The target is an HPt domain-containing protein from Bacteroidota.

Target sequence: MMTETPNLNYIKEIAGGNEEFEQKFLSIILVEFPKEKMEYANFLADKDYLEAAKVVHKIKHKLGILSLTNAYKLAVRYEEELKYGNTQLQTAFDAVLGTVEEFIKDIHQ

Starting nanobody (VHH), numbered sequentially along the chain: QVQLQESGGGLVQPGGSLRLSCAASGFTVDEYVVGWVRQAPGEGREWVSAIFPYGGYTYYADSVKGRFTIARDNVKNTLYLLMDSLKSDDTAVYYCARVPLSDESDRGSPLYWGQGTQVTVSS

All structures and binding outcomes here are computed predictions, and none is measured in an assay.

Predicted affinity for the Y57D/L101N/S102G mutant stays about the same as for the starting design, which remains the incumbent. In the binder's CDR2, Tyr57 lies against target Ile28 and Glu32; Asp57 keeps Ile28 and forms a salt bridge with target Lys24. In CDR3, Asn101 retains the leucine's contacts with target His61 and Tyr72 and adds a hydrogen bond to the latter, while Gly102 only grazes target Gly64. The polar gains may offset the lost packing.

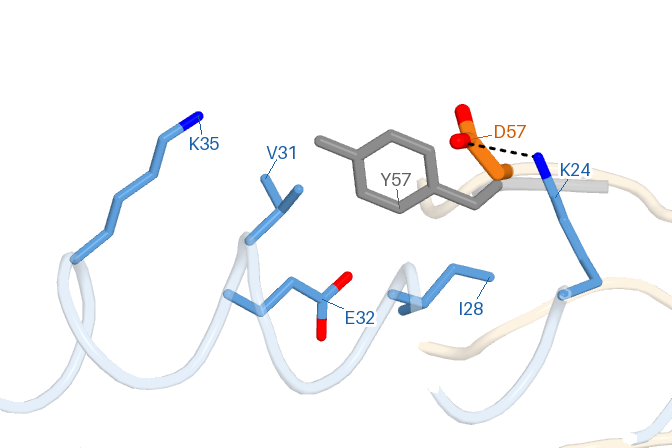
Y57D beside target Lys24, Ile28 and Glu32, with the old side chain gray, the new one orange and target residues blue. Only one of the repeated predictions is pictured each time, with dashes for its possible hydrogen bonds; a bond that most other predictions lack is treated as absent in the text.

Carrying A50R, Y57F and Y59R, the binder is severely impaired in predicted binding relative to the incumbent. The mutant cannot be placed reliably, so only the old contacts are informative. Binder Ala50 sits at the edge of target Phe21, and binder Tyr59 hydrogen-bonds to target Glu20 while resting against Phe21 and Lys24. Long, charged arginines may suit this partly aromatic surface poorly, although no mutation is isolated.

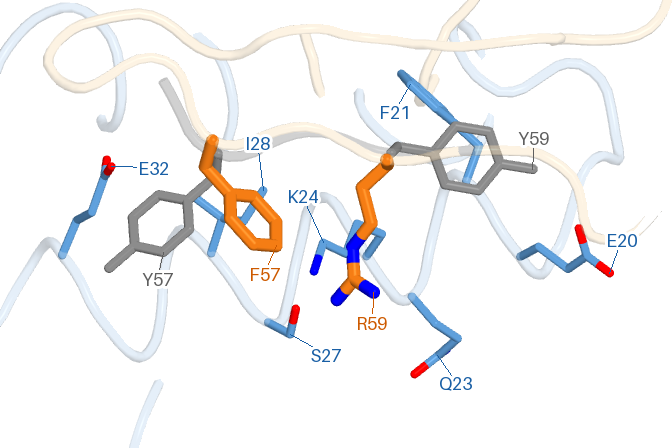
Y59R and Y57F laid onto the earlier design's pose, near target Glu20, Phe21, Lys24 and Ile28.

R107F on the binder: predicted binding is far down against the incumbent. Arg107 in CDR3 leans on target Tyr10 and hydrogen-bonds to it. Phe107 has no side-chain donor and finds no lasting contact, and binder Trp47 also loses touch with target Asn18. An aromatic ring apparently cannot replace the arginine's reach and polar tip here.

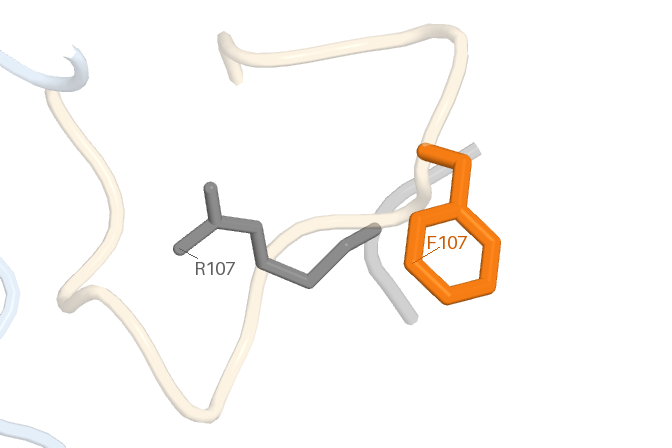
R107F with the old binder laid onto the new pose and no target residue near enough to draw.

If S102L is made, the binder is expected to bind about equally well, so the incumbent stays. Binder Ser102 touches target Gly64, and Leu102 extends to target Tyr10 and Thr69 as well. There seems to be room for a larger aliphatic side chain, but the added contact brings no evident benefit.

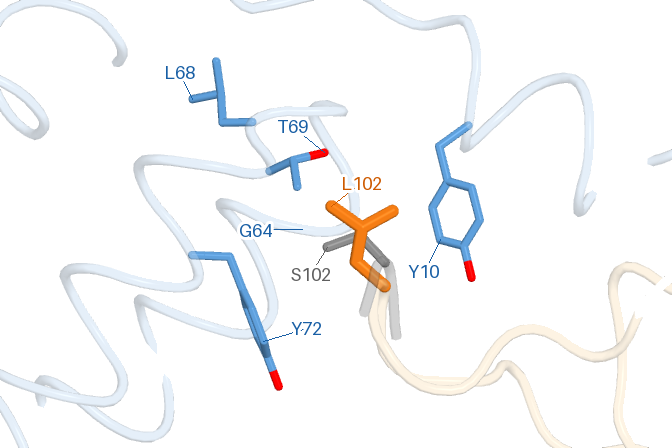
S102L among target Tyr10, Gly64, Thr69 and Tyr72.

Relative to the incumbent, F52Y, G55Y and R107M together are predicted to disfavor complex formation. Binder Phe52 covers a hydrophobic patch of target Phe21, Phe25 and Ile28, and the more polar Tyr52 gives up Phe21. Binder Tyr55 reaches target Glu32, which the glycine does not, but Met107 loses the arginine's hold on target Tyr10. That loss echoes R107F and may contribute again.

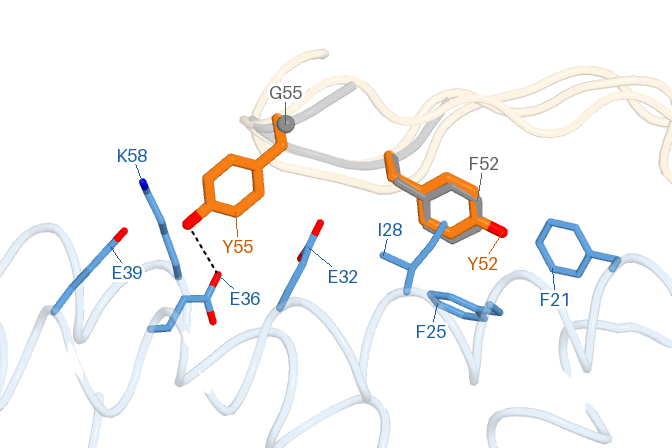
F52Y and G55Y with target Phe21, Phe25, Ile28 and Glu32.

Predicted affinity for the E31M/Y54D/L101W mutant drops sharply, and no dependable complex emerges. In the incumbent, these positions surround one basic, histidine-rich stretch of the target: the backbone of binder Glu31 hydrogen-bonds to target His61, binder Tyr54 engages target His57 and Lys58, and binder Leu101 lies against target His61 and Tyr72. Tryptophan may be too bulky there, or aspartate too short, but neither idea is tested separately.

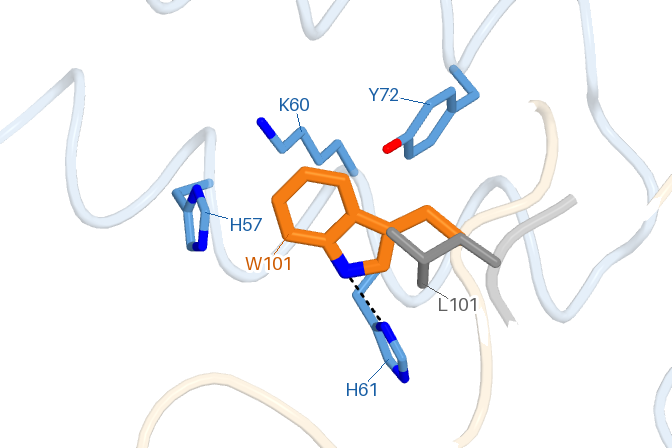
L101W near target His57, Lys60, His61 and Tyr72.

Carrying E31D and S102V, the binder is improved in predicted binding and becomes the incumbent. In CDR1, Asp31 keeps the backbone hydrogen bond to target His61, and now also touches and hydrogen-bonds to target His57. The shorter acid seems better placed for that imidazole. In CDR3, Val102 adds target Thr69 and Tyr72 to the serine's contact with Gly64. Either mutation could account for the gain, and both are carried forward.

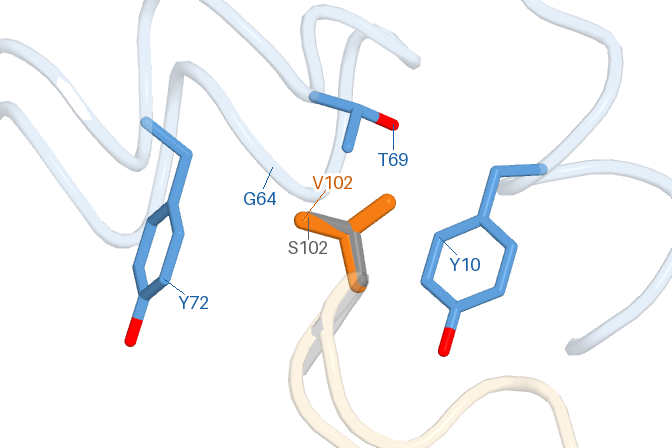
S102V with target Tyr10, Gly64, Thr69 and Tyr72.

V33T, Y57S and D103E on the binder: computed binding falls far below the new incumbent. Binder Thr33 still meets target Phe25, though it brings a hydroxyl to a nonpolar contact. Binder Ser57 keeps target Ile28 and replaces ring packing against target Glu32 with hydrogen bonding. Binder Glu103 leaves target Tyr72, where the aspartate rests, and merely brushes Lys73. Binder Trp47 and Leu101 also part from target Ala15 and His61, respectively, suggesting that the new bonding does not repay the lost packing.

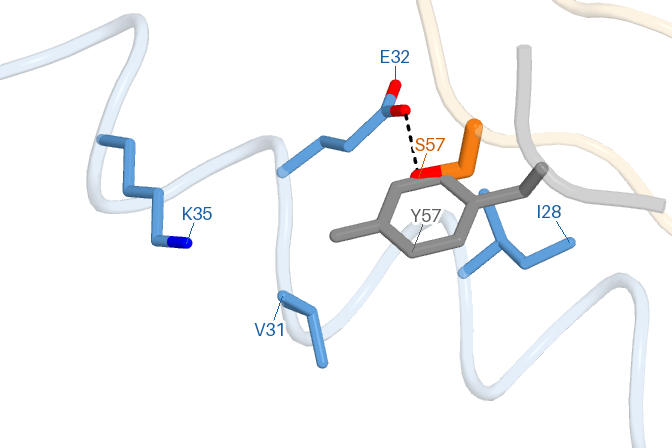
Y57S beside target Ile28, Val31, Glu32 and Lys35.

If V33M, T58E and D103W are made, the binder is expected to bind much worse. Binder Met33 reaches target Phe21 as well as Phe25, and Trp103 spreads over target Thr69, Tyr72 and Lys73, while Glu58 makes no stable contact. Meanwhile binder Tyr59 loses target Glu20, Trp47 loses target Ala15, and binder Lys65 approaches the like charge of target Lys24. The larger side chains may win local contact at the expense of the wider fit.

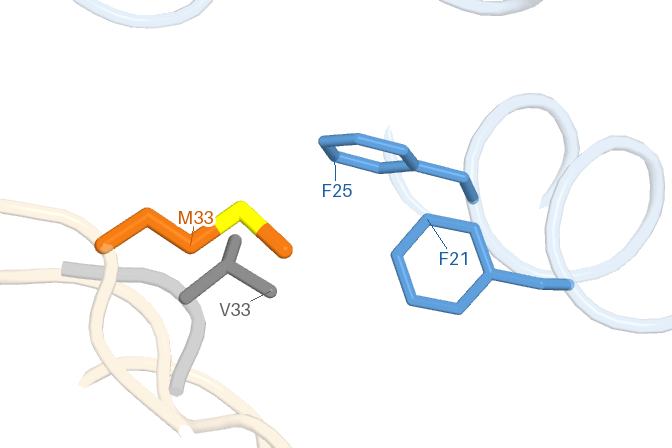
V33M next to target Phe21 and Phe25.

Relative to the incumbent, D31Y, Y54T and P100Y strongly disfavor the modelled complex, and the pose shifts. Binder Tyr31 still touches target His57 but lacks the aspartate's hydrogen bonds to His57 and His61. Binder Thr54 contacts target Glu32 instead of Lys58, while Tyr100 preserves the proline's backbone bond to target Tyr10. Binder Tyr59 also loses its bond to target Glu20. Weakened polar anchoring is a plausible cause.

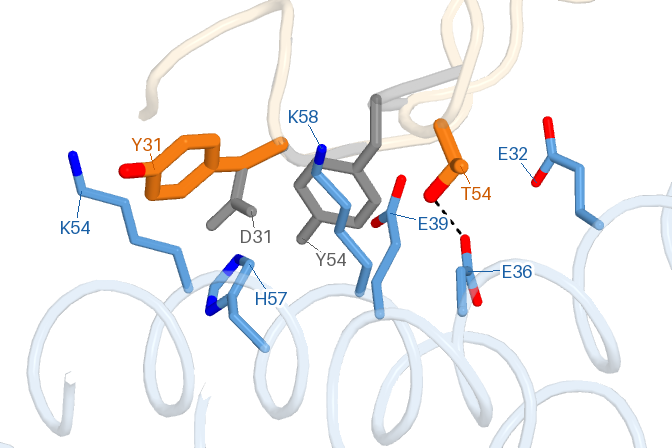
Y54T and D31Y near target Glu32, His57 and Lys58, with the old binder laid onto the new pose.

Predicted affinity for the P110T mutant stays roughly level, and the incumbent is retained. Pro110 in CDR3 only skims target Glu13, and Thr110 has no persistent partner. Binder Ala50 gains contact with target Phe21, while Asp31 sits less snugly against target His57. Position 110 appears to contribute little in this background.

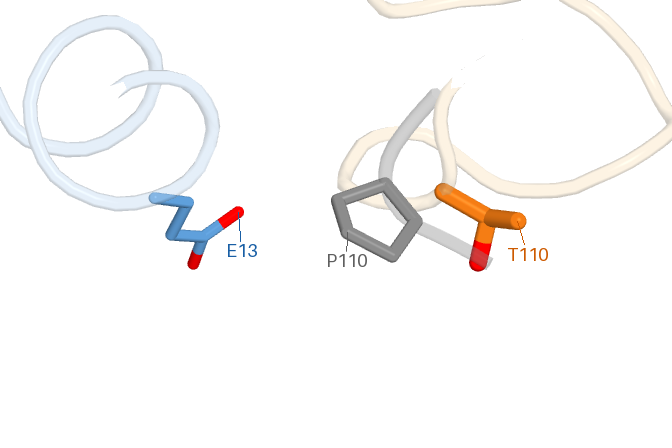
P110T beside target Glu13.

Carrying D103R, the binder is improved in modelled binding and replaces the incumbent. Binder Asp103 rests on target Tyr72, whereas Arg103 lies along target Tyr10 and forms a salt bridge with target Glu13. A long cationic side chain suits an aromatic ring with an acid beside it. Binder Val102 releases target Gly64 and Thr69, but binder Ala50 and Phe52 gain target Phe21, and Tyr54 gains target His61. The improvement belongs to this mutation, though it may act partly through those adjustments.

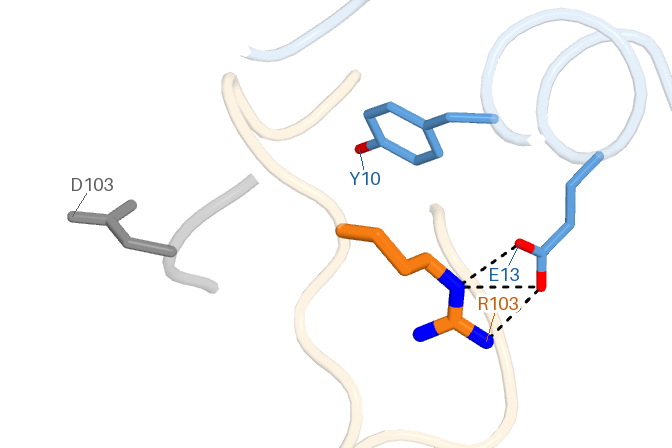
D103R with target Tyr10 and Glu13, the old binder laid onto the new pose.

F52T and R103K on the binder: predicted binding is steeply down against the incumbent. Binder Lys103 reproduces the arginine's contacts, including the salt bridge. Binder Thr52, however, keeps only target Ile28 and leaves Phe21 and Phe25. Hydrogen bonds from binder Tyr59 to target Glu20, and between the backbones of binder Leu101 and target Ile65, also disappear. Removing the ring from the hydrophobic patch is the likelier cause, though it is not isolated.

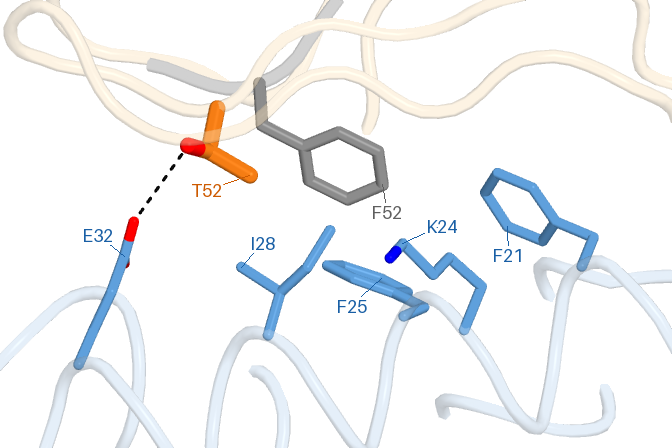
F52T facing target Phe21, Phe25 and Ile28.

If P100I, S105D and D106S are made, the binder is predicted to bind better, and all three pass into the incumbent. Binder Ile100 makes the same backbone bond to target Tyr10 as the proline, and positions 105 and 106 have no regular target contact before or after. Direct contacts therefore do not explain the gain. CDR3 may settle differently: binder Leu101 trades its backbone bond to target Ile65 for packing, amid other small gains and losses.

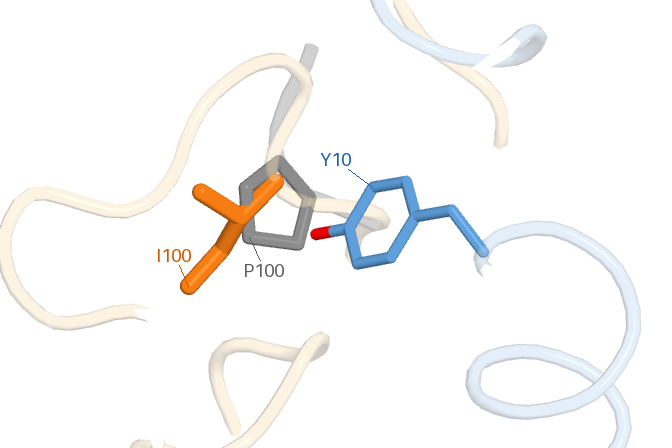
P100I next to target Tyr10.

Relative to the incumbent, the reversion R103D is predicted to disfavor complex formation. Binder Asp103 returns to target Tyr72, giving up Tyr10 and the salt bridge with Glu13. Binder Val102 regains target Gly64, but Tyr59 loses a hydrogen bond to target Asn18. Arginine thus outperforms aspartate in both loop backgrounds, consistent with a useful charge pairing.

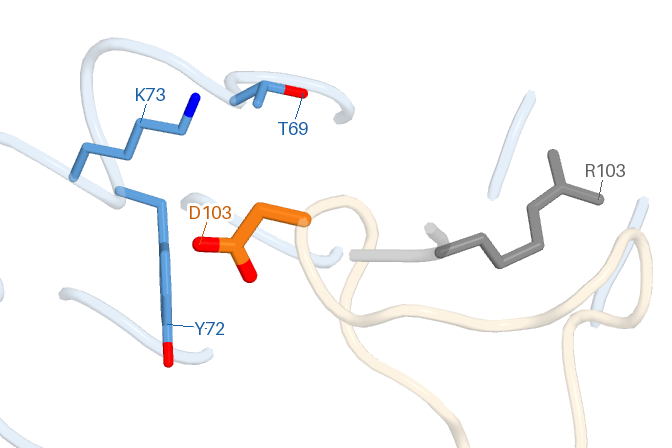
R103D near target Thr69, Tyr72 and Lys73, with the old binder laid onto the new pose.

Predicted affinity for the Y59R/P110Q mutant goes far down, leaving its placement uncertain. In the incumbent, binder Tyr59 hydrogen-bonds to target Asn18 and Glu20 and lies against Phe21 and Lys24, while binder Pro110 now rests on target Tyr10 and Ile14. Both mutants containing Y59R lack a reliable pose, which casts suspicion on it, although it never appears alone.

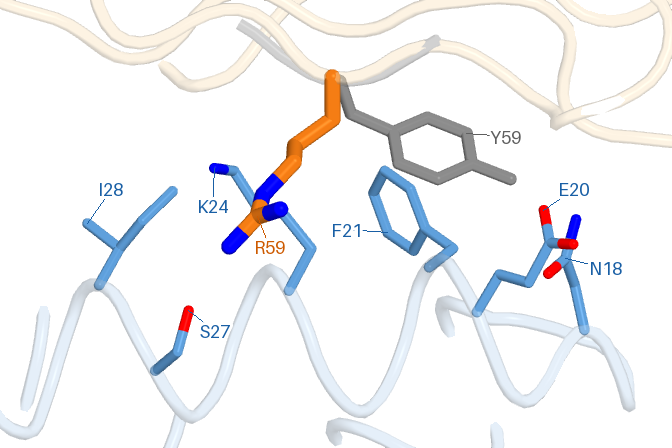
Y59R laid onto the earlier design's pose, among target Asn18, Glu20, Phe21 and Lys24.

Carrying F52I, Y57R and P110L, the binder is greatly impaired in computed binding. Binder Ile52 holds only target Phe25, losing Phe21 and Ile28. Binder Arg57 forms a salt bridge with target Glu32 but leaves Ile28 and nears the positive Lys35. Binder Leu110 adds target Glu13, while binder Tyr59 loses its hydrogen bonds. The new charge pairing seems unable to compensate for thinner coverage of the hydrophobic patch.

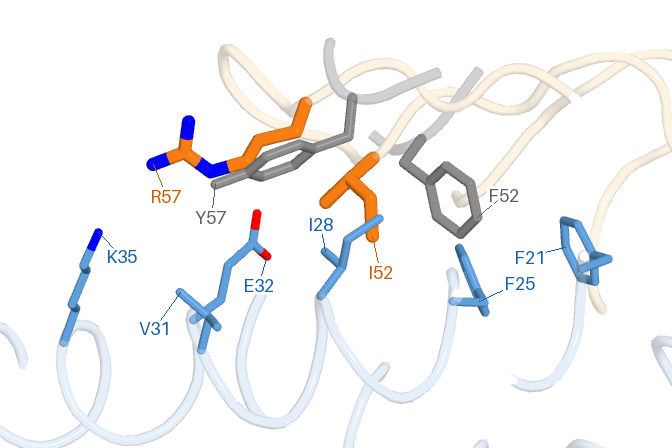
F52I and Y57R with target Phe21, Phe25, Ile28, Glu32 and Lys35.

V102F, S106G and L111V on the binder: predicted binding is far down against the incumbent. Binder Phe102 adds target Thr69 and Lys73 to the valine's contact with Tyr72, but binder Phe52 slips off target Phe21. Binder Gly106 remains out of contact, and Val111 loses the leucine's faint touch on target Ile14. Extra bulk or a looser loop could be responsible; the contacts do not settle it.

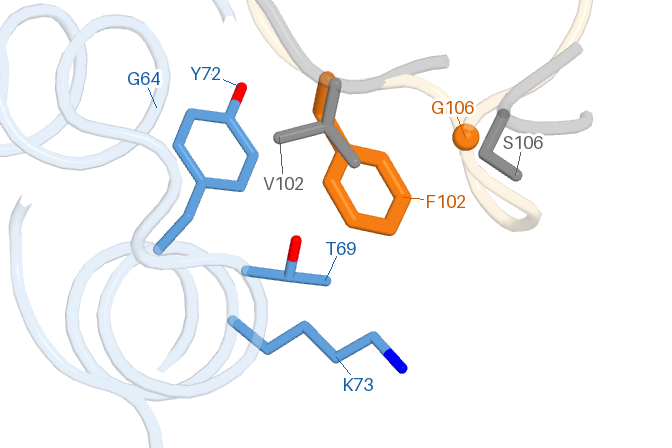
V102F and S106G with target Gly64, Thr69, Tyr72 and Lys73.

The best design overall carries E31D, P100I, S102V, D103R, S105D and D106S. Its predicted binding is far better than that of the starting nanobody, and its interface is modelled with confidence.

Final sequence: QVQLQESGGGLVQPGGSLRLSCAASGFTVDDYVVGWVRQAPGEGREWVSAIFPYGGYTYYADSVKGRFTIARDNVKNTLYLLMDSLKSDDTAVYYCARVILVREDSRGSPLYWGQGTQVTVSS

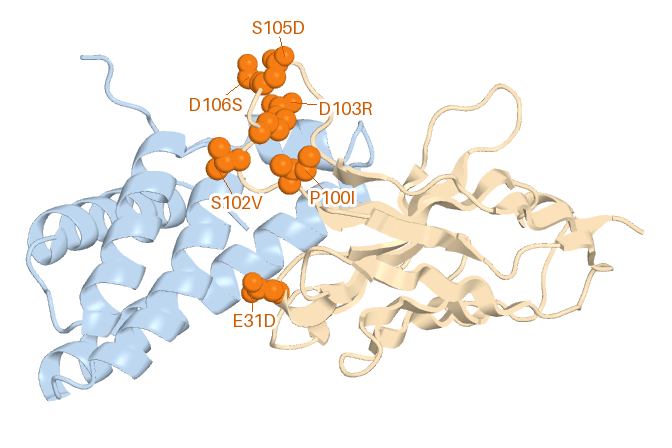
The final complex, with the target pale blue, the binder pale orange and side chains that differ from the start as orange spheres.

The predictions favor a binder that covers target Phe21, Phe25 and Ile28 with aromatic and nonpolar side chains: Phe52 across the patch, supported by Val33, Trp47, Ala50 and Tyr57. Binder Tyr59 combines ring packing with hydrogen bonds to target Asn18 and Glu20. Around target His57 and His61, the favored arrangement is a short acid at binder position 31, with Tyr54 and Leu101 alongside. Most of these preferences are inferred from combined mutations.

The clearest single-position evidence lies in CDR3. Arginine is favored over aspartate at 103, where it meets target Tyr10 and Glu13. Arginine is also favored over phenylalanine at 107 in the starting background, although it is not among the final contacts. Position 102 accommodates valine or leucine, and Ile100, Asp105 and Ser106 help as a group.

The predictions argue against combinations that strip the rings from binder positions 52, 54 or 59, or that put large aromatics at 100 to 103. Added contacts and salt bridges often accompany weaker predicted binding when the existing hydrophobic packing or the hydrogen bonds of binder Tyr59 give way.